The target is small ribosomal subunit protein uS19 from unclassified Mycoplasmatales.

Target sequence: MSRSLKKELFINPKLKKKIDEYNKKIAELLKQGDEQKEIDKIYSNPIKVWSRSSTIYPEMIGFTIEIHKGKGFTKRQITQNMVGHKLGVFSPTRKTGKKGKAGTH

Starting nanobody, numbered sequentially along the chain: QVQLQESGGGLVEAGGSLRLSCLGSGLTFPFPVMGWFRQAPGKEREFVASISLTGSIINYADSVKGRFTISRDNAKNTVYLQMSSLKPEDTAVYYCAGINPSYGLVWGQGTQVTVSS

Predicted starting complex, target first:
Amino acid sequence: MSRSLKKELFINPKLKKKIDEYNKKIAELLKQGDEQKEIDKIYSNPIKVWSRSSTIYPEMIGFTIEIHKGKGFTKRQITQNMVGHKLGVFSPTRKTGKKGKAGTH
Amino acid sequence: QVQLQESGGGLVEAGGSLRLSCLGSGLTFPFPVMGWFRQAPGKEREFVASISLTGSIINYADSVKGRFTISRDNAKNTVYLQMSSLKPEDTAVYYCAGINPSYGLVWGQGTQVTVSS
Repeated sequence: MSRSLKKELFINPKLKKKIDEYNKKIAELLKQGDEQKEIDKIYSNPIKVWSRSSTIYPEMIGFTIEIHKGKGFTKRQITQNMVGHKLGVFSPTRKTGKKGKAGTH
Repeated sequence: QVQLQESGGGLVEAGGSLRLSCLGSGLTFPFPVMGWFRQAPGKEREFVASISLTGSIINYADSVKGRFTISRDNAKNTVYLQMSSLKPEDTAVYYCAGINPSYGLVWGQGTQVTVSS
């Protein structure tokens, strides 16, 4: 196995900082024991991400990510089977909508 | 459905050791954080320890620091509490708890730990 077979994993620093912040909040909420609605807010509050090239890593599991796609965002909850993929894989860019409408006029 | 089940409780002499286990089942997501709480008769439930998914964030109550160690085995969906240098004031029902993205805060049924003097 050569070193050239390993991929360098990229994670946008702003995204990593937000994920670290949220995981610290979740750990504190567990410590407090009865913060059910605050837990729900953390996992339902989307994190907007422009960095489609960021790799999904285990600490992201459960959070809601809005992934940029040119015009707008695609909203995804991160699951275990998404780990290791780039965010952009789950937010395909726009392909056909306006072209079809223009063709009827 | 998500469930947490504690085991390993029992009677132990002061100064002794005991290892608690907590098995999670019915998971859609791994628990991003898991932990232990305890409740002695007539007292409020109190935090003991917690551990994040990768172990990067670990917390202990001051009363157990240096005596208790939390760990987890994600392949088994299990969290452990190794208790050492046990004292009579550690006597309580110990509860496992975890945060799950789908269900929020989930609790186990508890396991009794009794430390005799």

All structures and binding effects described here are computed predictions, not experimental measurements.

L53E is predicted to be strongly deleterious. In the starting design, Leu53 of the binder's CDR2 rests against target Pro58, and with glutamate the complex can no longer be modelled reliably. A carboxylate is a poor partner for a proline ring, and nearby target Glu59 may also repel it.

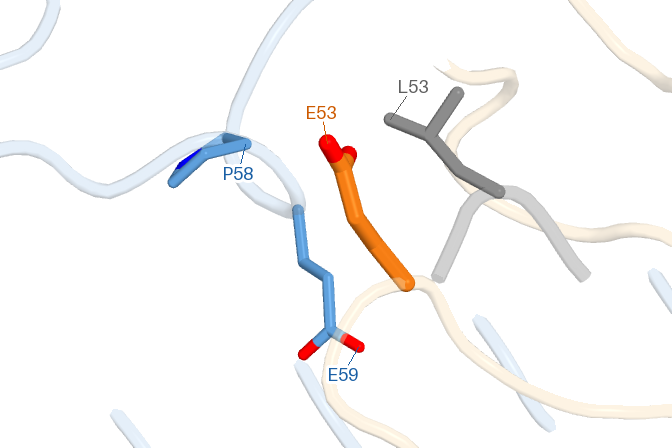
L53E beside target Pro58 and Glu59, with the old side chain in gray, the new one in orange and target residues in blue. In every panel, a dashed line is a polar contact in that particular model; the discussion ignores those that don't recur across predictions.

With I99K, the modelled interaction gets much weaker. Ile99 in CDR3 sits in a hydrophobic patch formed by the target's helical residues Ile26, Leu29, Leu30, Ile39 and Tyr43. The lysine variant has no dependable binding geometry, probably because burying a charge there is costly.

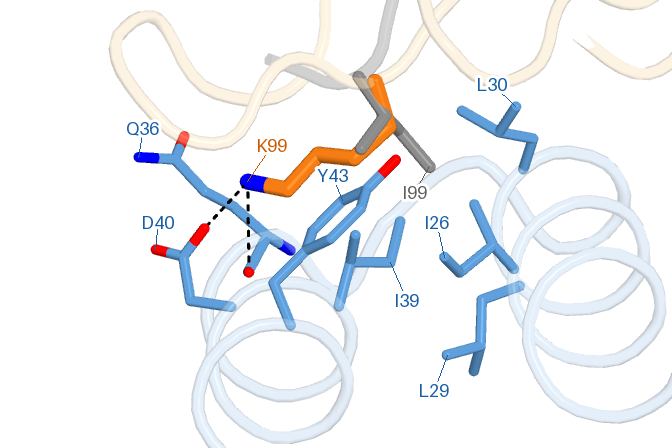
I99K among target Ile26, Leu29, Leu30, Ile39 and Tyr43.

The G35S design is predicted to bind far more weakly. Gly35 in CDR1 only grazes target Leu30, and serine leaves the nanobody's placement uncertain. There may be no room for even a small side chain, or the binder's fold may depend on glycine.

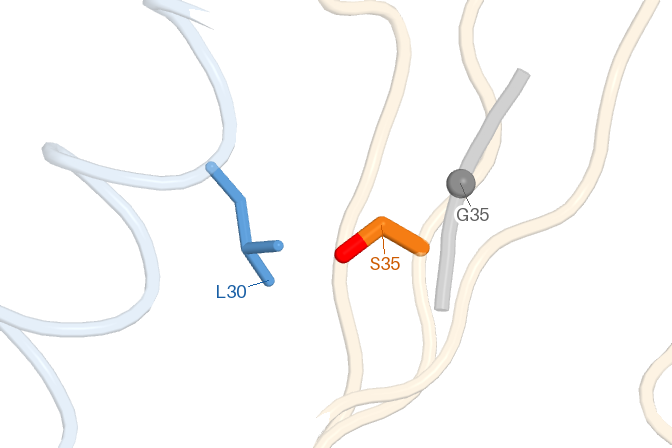
G35S near target Leu30.

G98Y makes the modelled interaction much weaker. Gly98 in CDR3 also lies at the edge of contact with target Leu30, and no convincing complex emerges with tyrosine. The glycine may provide clearance for the target leucine, which an aromatic ring would take away.

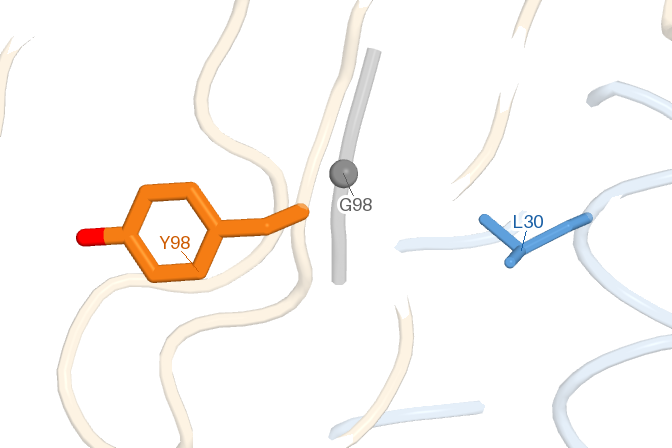
G98Y near target Leu30.

L105Y is predicted to be deleterious. Leu105 in CDR3 lies against target Gly33 and makes a backbone hydrogen bond to target Gln36. Tyrosine keeps both, reaches target Leu30 and Ile39, and hydrogen-bonds to the backbone of target Leu29. Elsewhere, however, binder Phe29 loses target Gln77, binder Ile99 loses target Tyr43, and binder Trp107 loses target Gly33. The larger ring seems to gain its local contacts at the expense of the overall fit.

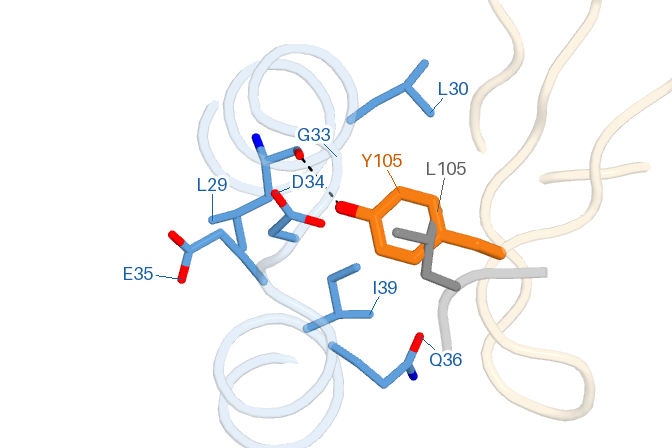
L105Y with target Leu29, Leu30, Gly33, Gln36 and Ile39.

For I57T, the prediction is much weaker binding. Ile57 in CDR2 leans on the target helix at Asn23 and Lys24, whereas the threonine variant cannot be placed with any certainty. Both target residues are polar, but lysine has a long hydrocarbon stem, which the larger, nonpolar isoleucine probably covers better.

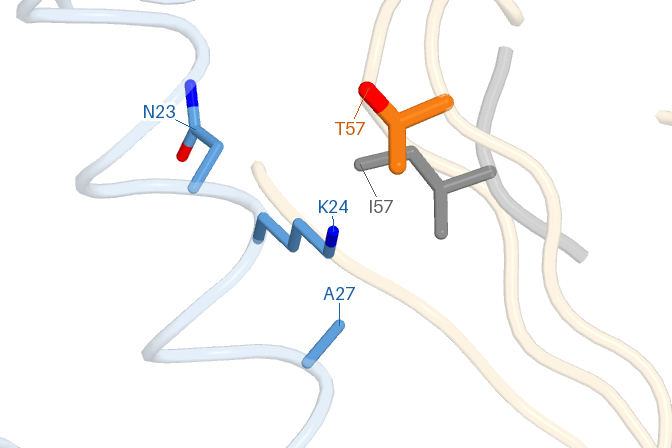
I57T beside target Asn23, Lys24 and Ala27.

P101Y is predicted to be neutral. Pro101 in CDR3 touches target Tyr43 and Gly62, and tyrosine keeps these while extending to the target strand at Gln77. Meanwhile, binder Phe29, Pro30 and Ile99 lose target Gln77, Ile61 and Tyr43, respectively. The gains and losses appear to cancel, and the starting sequence remains the best design so far.

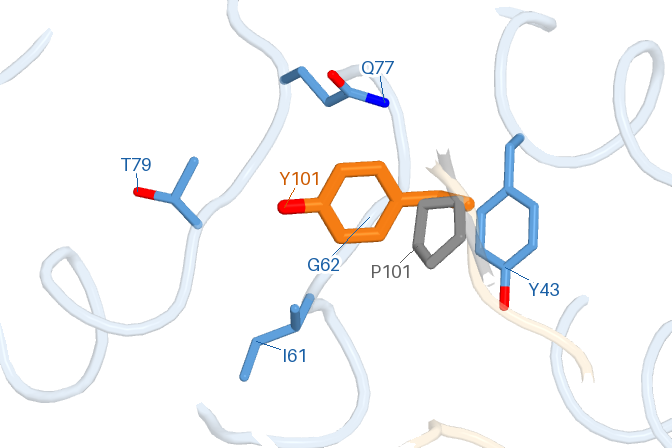
P101Y with target Tyr43, Gly62 and Gln77.

The modelled interaction becomes far weaker with S50T. Ser50 in CDR2 just brushes target Leu30, and threonine makes fuller contact with it. Across the interface, binder Phe29 trades target Gln77 and Thr79 for Gln80, and binder Pro30 leaves target Ile61. The added methyl group may shift the nanobody enough to unseat CDR1.

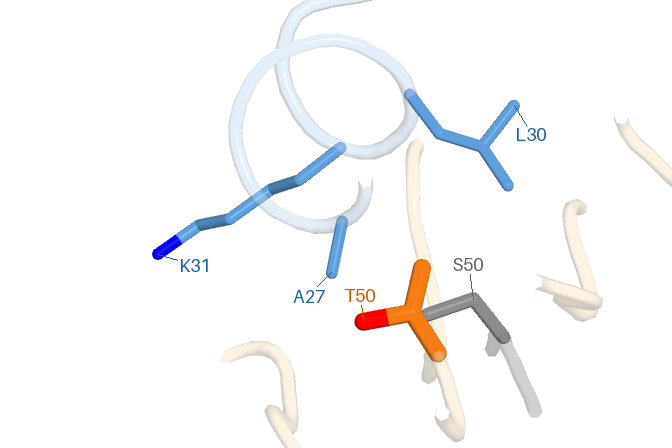
S50T next to target Ala27, Leu30 and Lys31.

P30V is predicted to weaken binding. Pro30 in CDR1 sits against target Ile61, while valine only skims that residue and target Gln80. Binder Phe29, Val33 and Leu105 also lose target Gln77, Ala27 and Gly33, respectively. Proline restricts the backbone, so it may hold the loop in a shape that suits the target.

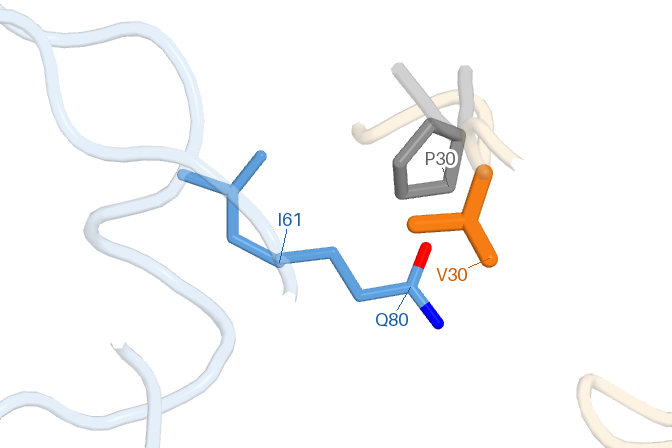
P30V near target Ile61 and Gln80.

L53A is predicted to be highly deleterious. Alanine removes most of the side chain that meets target Pro58, and the binding mode becomes uncertain. Since no charge is introduced, this suggests that losing leucine's nonpolar bulk is damaging in itself.

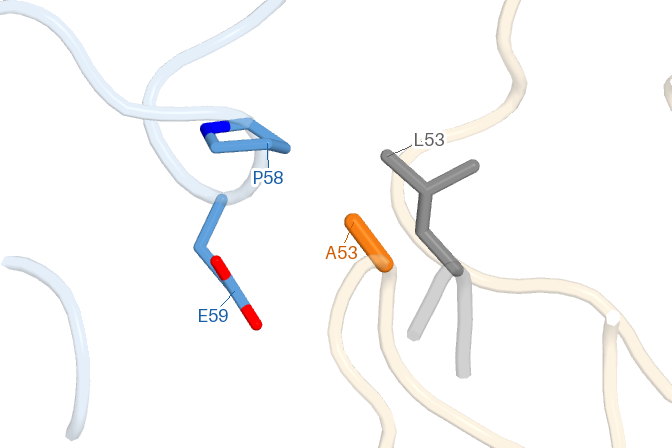
L53A beside target Pro58 and Glu59.

The T54K design is expected to bind much more weakly. Thr54 in CDR2 nestles against target Glu59 and hydrogen-bonds to it. Lysine could in principle form a salt bridge there, yet it yields no reliable complex. A short hydrogen-bonding side chain seems to fit this spot better than a long, flexible one of complementary charge.

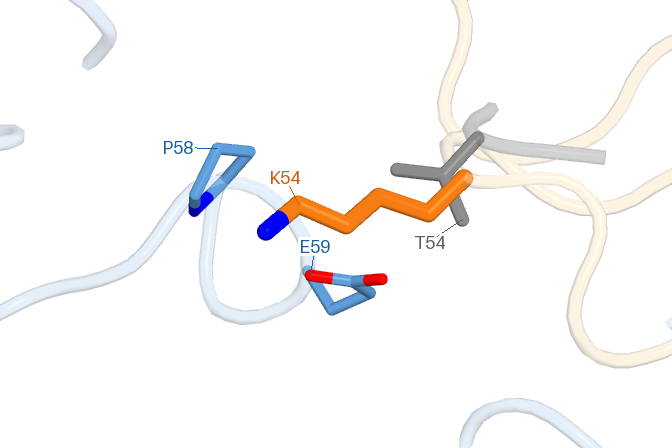
T54K beside target Pro58 and Glu59.

V33A is predicted to be beneficial. Val33 in CDR1 presses against target Ile26, Ala27 and Leu30, whereas alanine makes only light contact with Ile26 and Leu30. Binder Ser50 now meets target Leu30 more fully, and binder Leu53 gains target Ile61 as binder Pro30 loses it. The smaller side chain may let the surrounding residues settle more comfortably against the target. This becomes the best design so far, and V33A is carried forward.

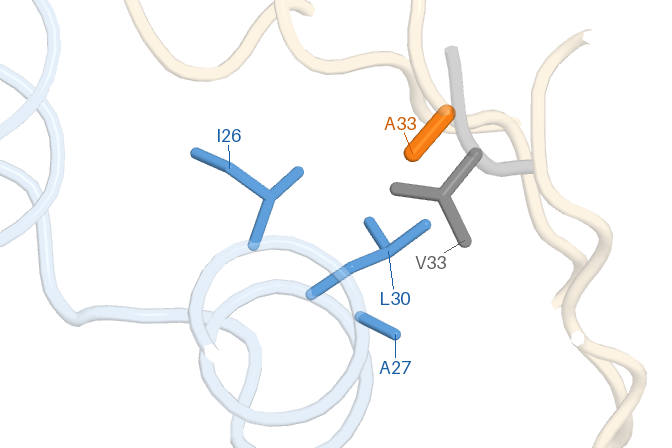
V33A facing target Ile26, Ala27 and Leu30.

Adding S102R leaves predicted binding about the same. Neither serine nor arginine at this CDR3 position makes lasting contact with the target, which probably explains why so large a change in size and charge is tolerated. The mutation is not kept.

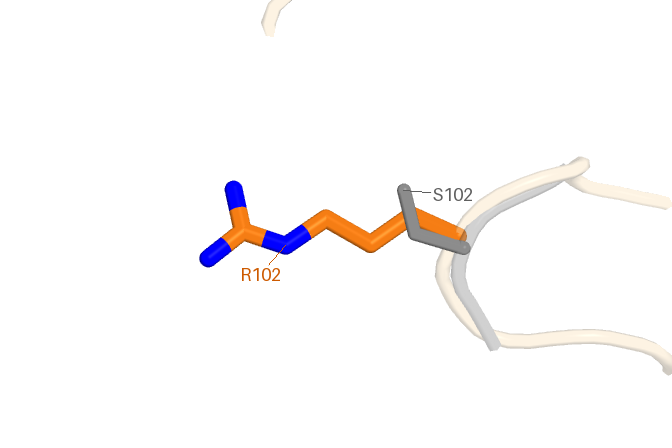
S102R, with no target residue close enough to be drawn.

With L105V, the modelled interaction weakens sharply. Leucine supplies the contact with target Gly33 and the backbone hydrogen bond to target Gln36, while valine gives no well-defined complex. Valine is shorter and branches next to the backbone. Together with the tyrosine result, this suggests that the site is sensitive to shape as well as hydrophobicity.

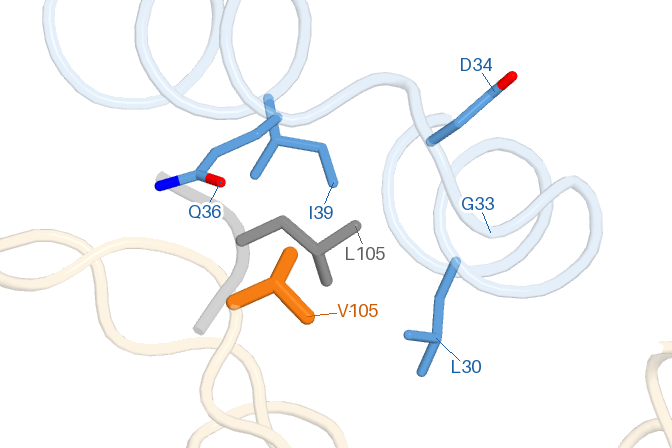
L105V near target Gly33, Gln36 and Ile39.

I99W is predicted to bind far more weakly. In the V33A design, binder Ile99 fits among target Ile26, Leu30, Ile39 and Tyr43, and tryptophan leaves the docking unresolved. The indole is largely nonpolar but probably too big. With lysine also disfavored, the pocket appears to need a compact, uncharged side chain.

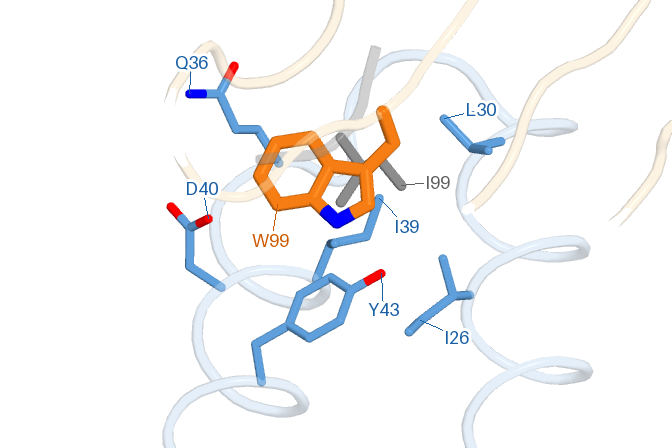
I99W among target Ile26, Leu30, Ile39 and Tyr43.

L53W is predicted to be neutral. Binder Leu53 now contacts target Pro58 and Ile61, and tryptophan keeps Pro58 while exchanging Ile61 for Gln80. Binder Pro30 makes the opposite exchange, and binder Phe29 loses target Ile61. Unlike glutamate or alanine, tryptophan offers a broad nonpolar surface, which may be enough here. It brings no clear gain, so leucine stays.

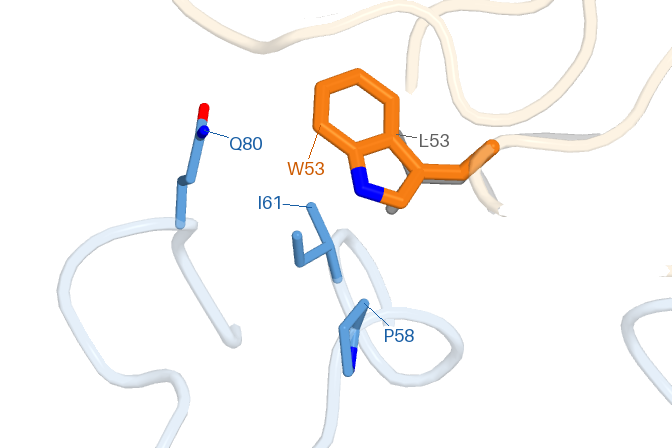
L53W with target Pro58, Ile61 and Gln80.

With P32T, the modelled interaction gets stronger. In the V33A design, Pro32 in CDR1 has only glancing contact with target Tyr43 and Ile61. Threonine forms a hydrogen bond to Tyr43, and binder Pro30 moves from target Gln80 back to Ile61. The new bond, which proline's side chain cannot make, is a likely source of the gain, though a freer loop backbone may also help. V33A+P32T becomes the best design so far.

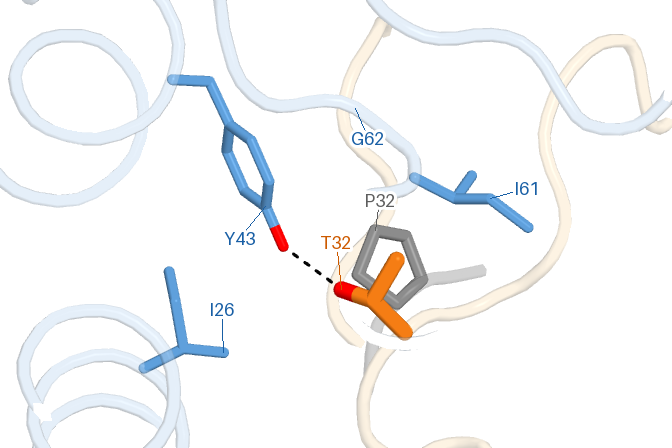
P32T with target Tyr43 and Ile61.

L53A, this time added to V33A+P32T, is predicted to be strongly deleterious. Leucine bridges target Pro58 and Ile61, while alanine keeps no persistent contact with the target. The improvements in CDR1 do not appear to remove the need for a large nonpolar side chain here.

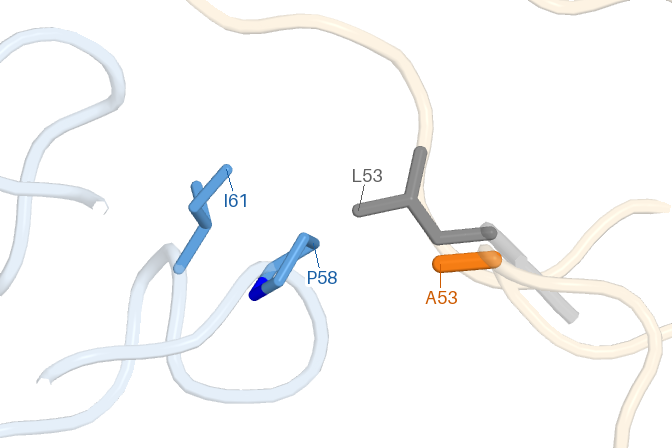
L53A near target Pro58 and Ile61.

The best design overall is V33A+P32T. It is predicted to bind much more tightly than the starting nanobody, and its interface is modelled with confidence.

Final sequence: QVQLQESGGGLVEAGGSLRLSCLGSGLTFPFTAMGWFRQAPGKEREFVASISLTGSIINYADSVKGRFTISRDNAKNTVYLQMSSLKPEDTAVYYCAGINPSYGLVWGQGTQVTVSS

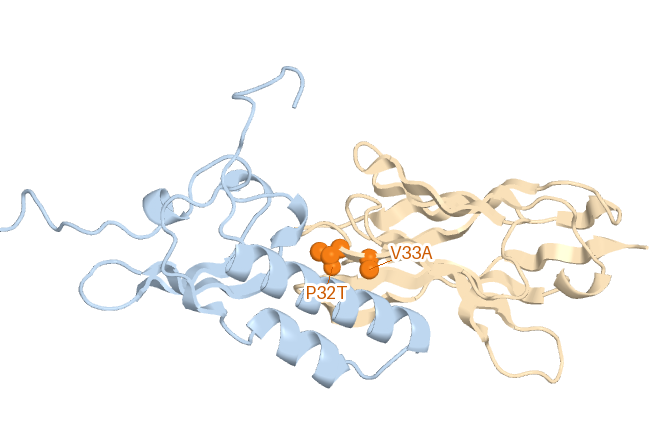
The whole final complex, with the target in pale blue, the binder in pale orange and the side chains that differ from the start as orange spheres.

The predictions favor a binder that covers the target's hydrophobic helical patch without crowding it. Binder position 99 needs a compact aliphatic side chain, as isoleucine provides, among target Ile26, Leu30, Ile39 and Tyr43. Around target Leu30, small binder residues do best: Ala33, Gly35, Ser50 and Gly98. Leucine is preferred at binder position 105, beside target Gly33 and Gln36, and isoleucine at position 57, against target Asn23 and Lys24. Framework Phe37, Phe47 and Trp107 add contacts around target Leu30, Lys31 and Gly33, though none was varied.

On the neighboring surface, the predictions favor a large nonpolar residue at binder position 53 over target Pro58, and proline at position 30 against target Ile61. Binder Phe29, also untested, spans target Ile61, Gly62, Gln77 and Thr79. Short hydroxyl side chains suit the polar contacts, with binder Thr32 bonding to target Tyr43 and binder Thr54 to target Glu59. Binder positions 101 and 102 tolerate the larger residues tried, without predicted benefit.

The changes to avoid are the charges tried at binder positions 53, 54 and 99, smaller side chains at 53, 57 and 105, and extra bulk near target Leu30. A mutation that adds contacts locally can still weaken predicted binding, so each is best judged by how the whole interface responds.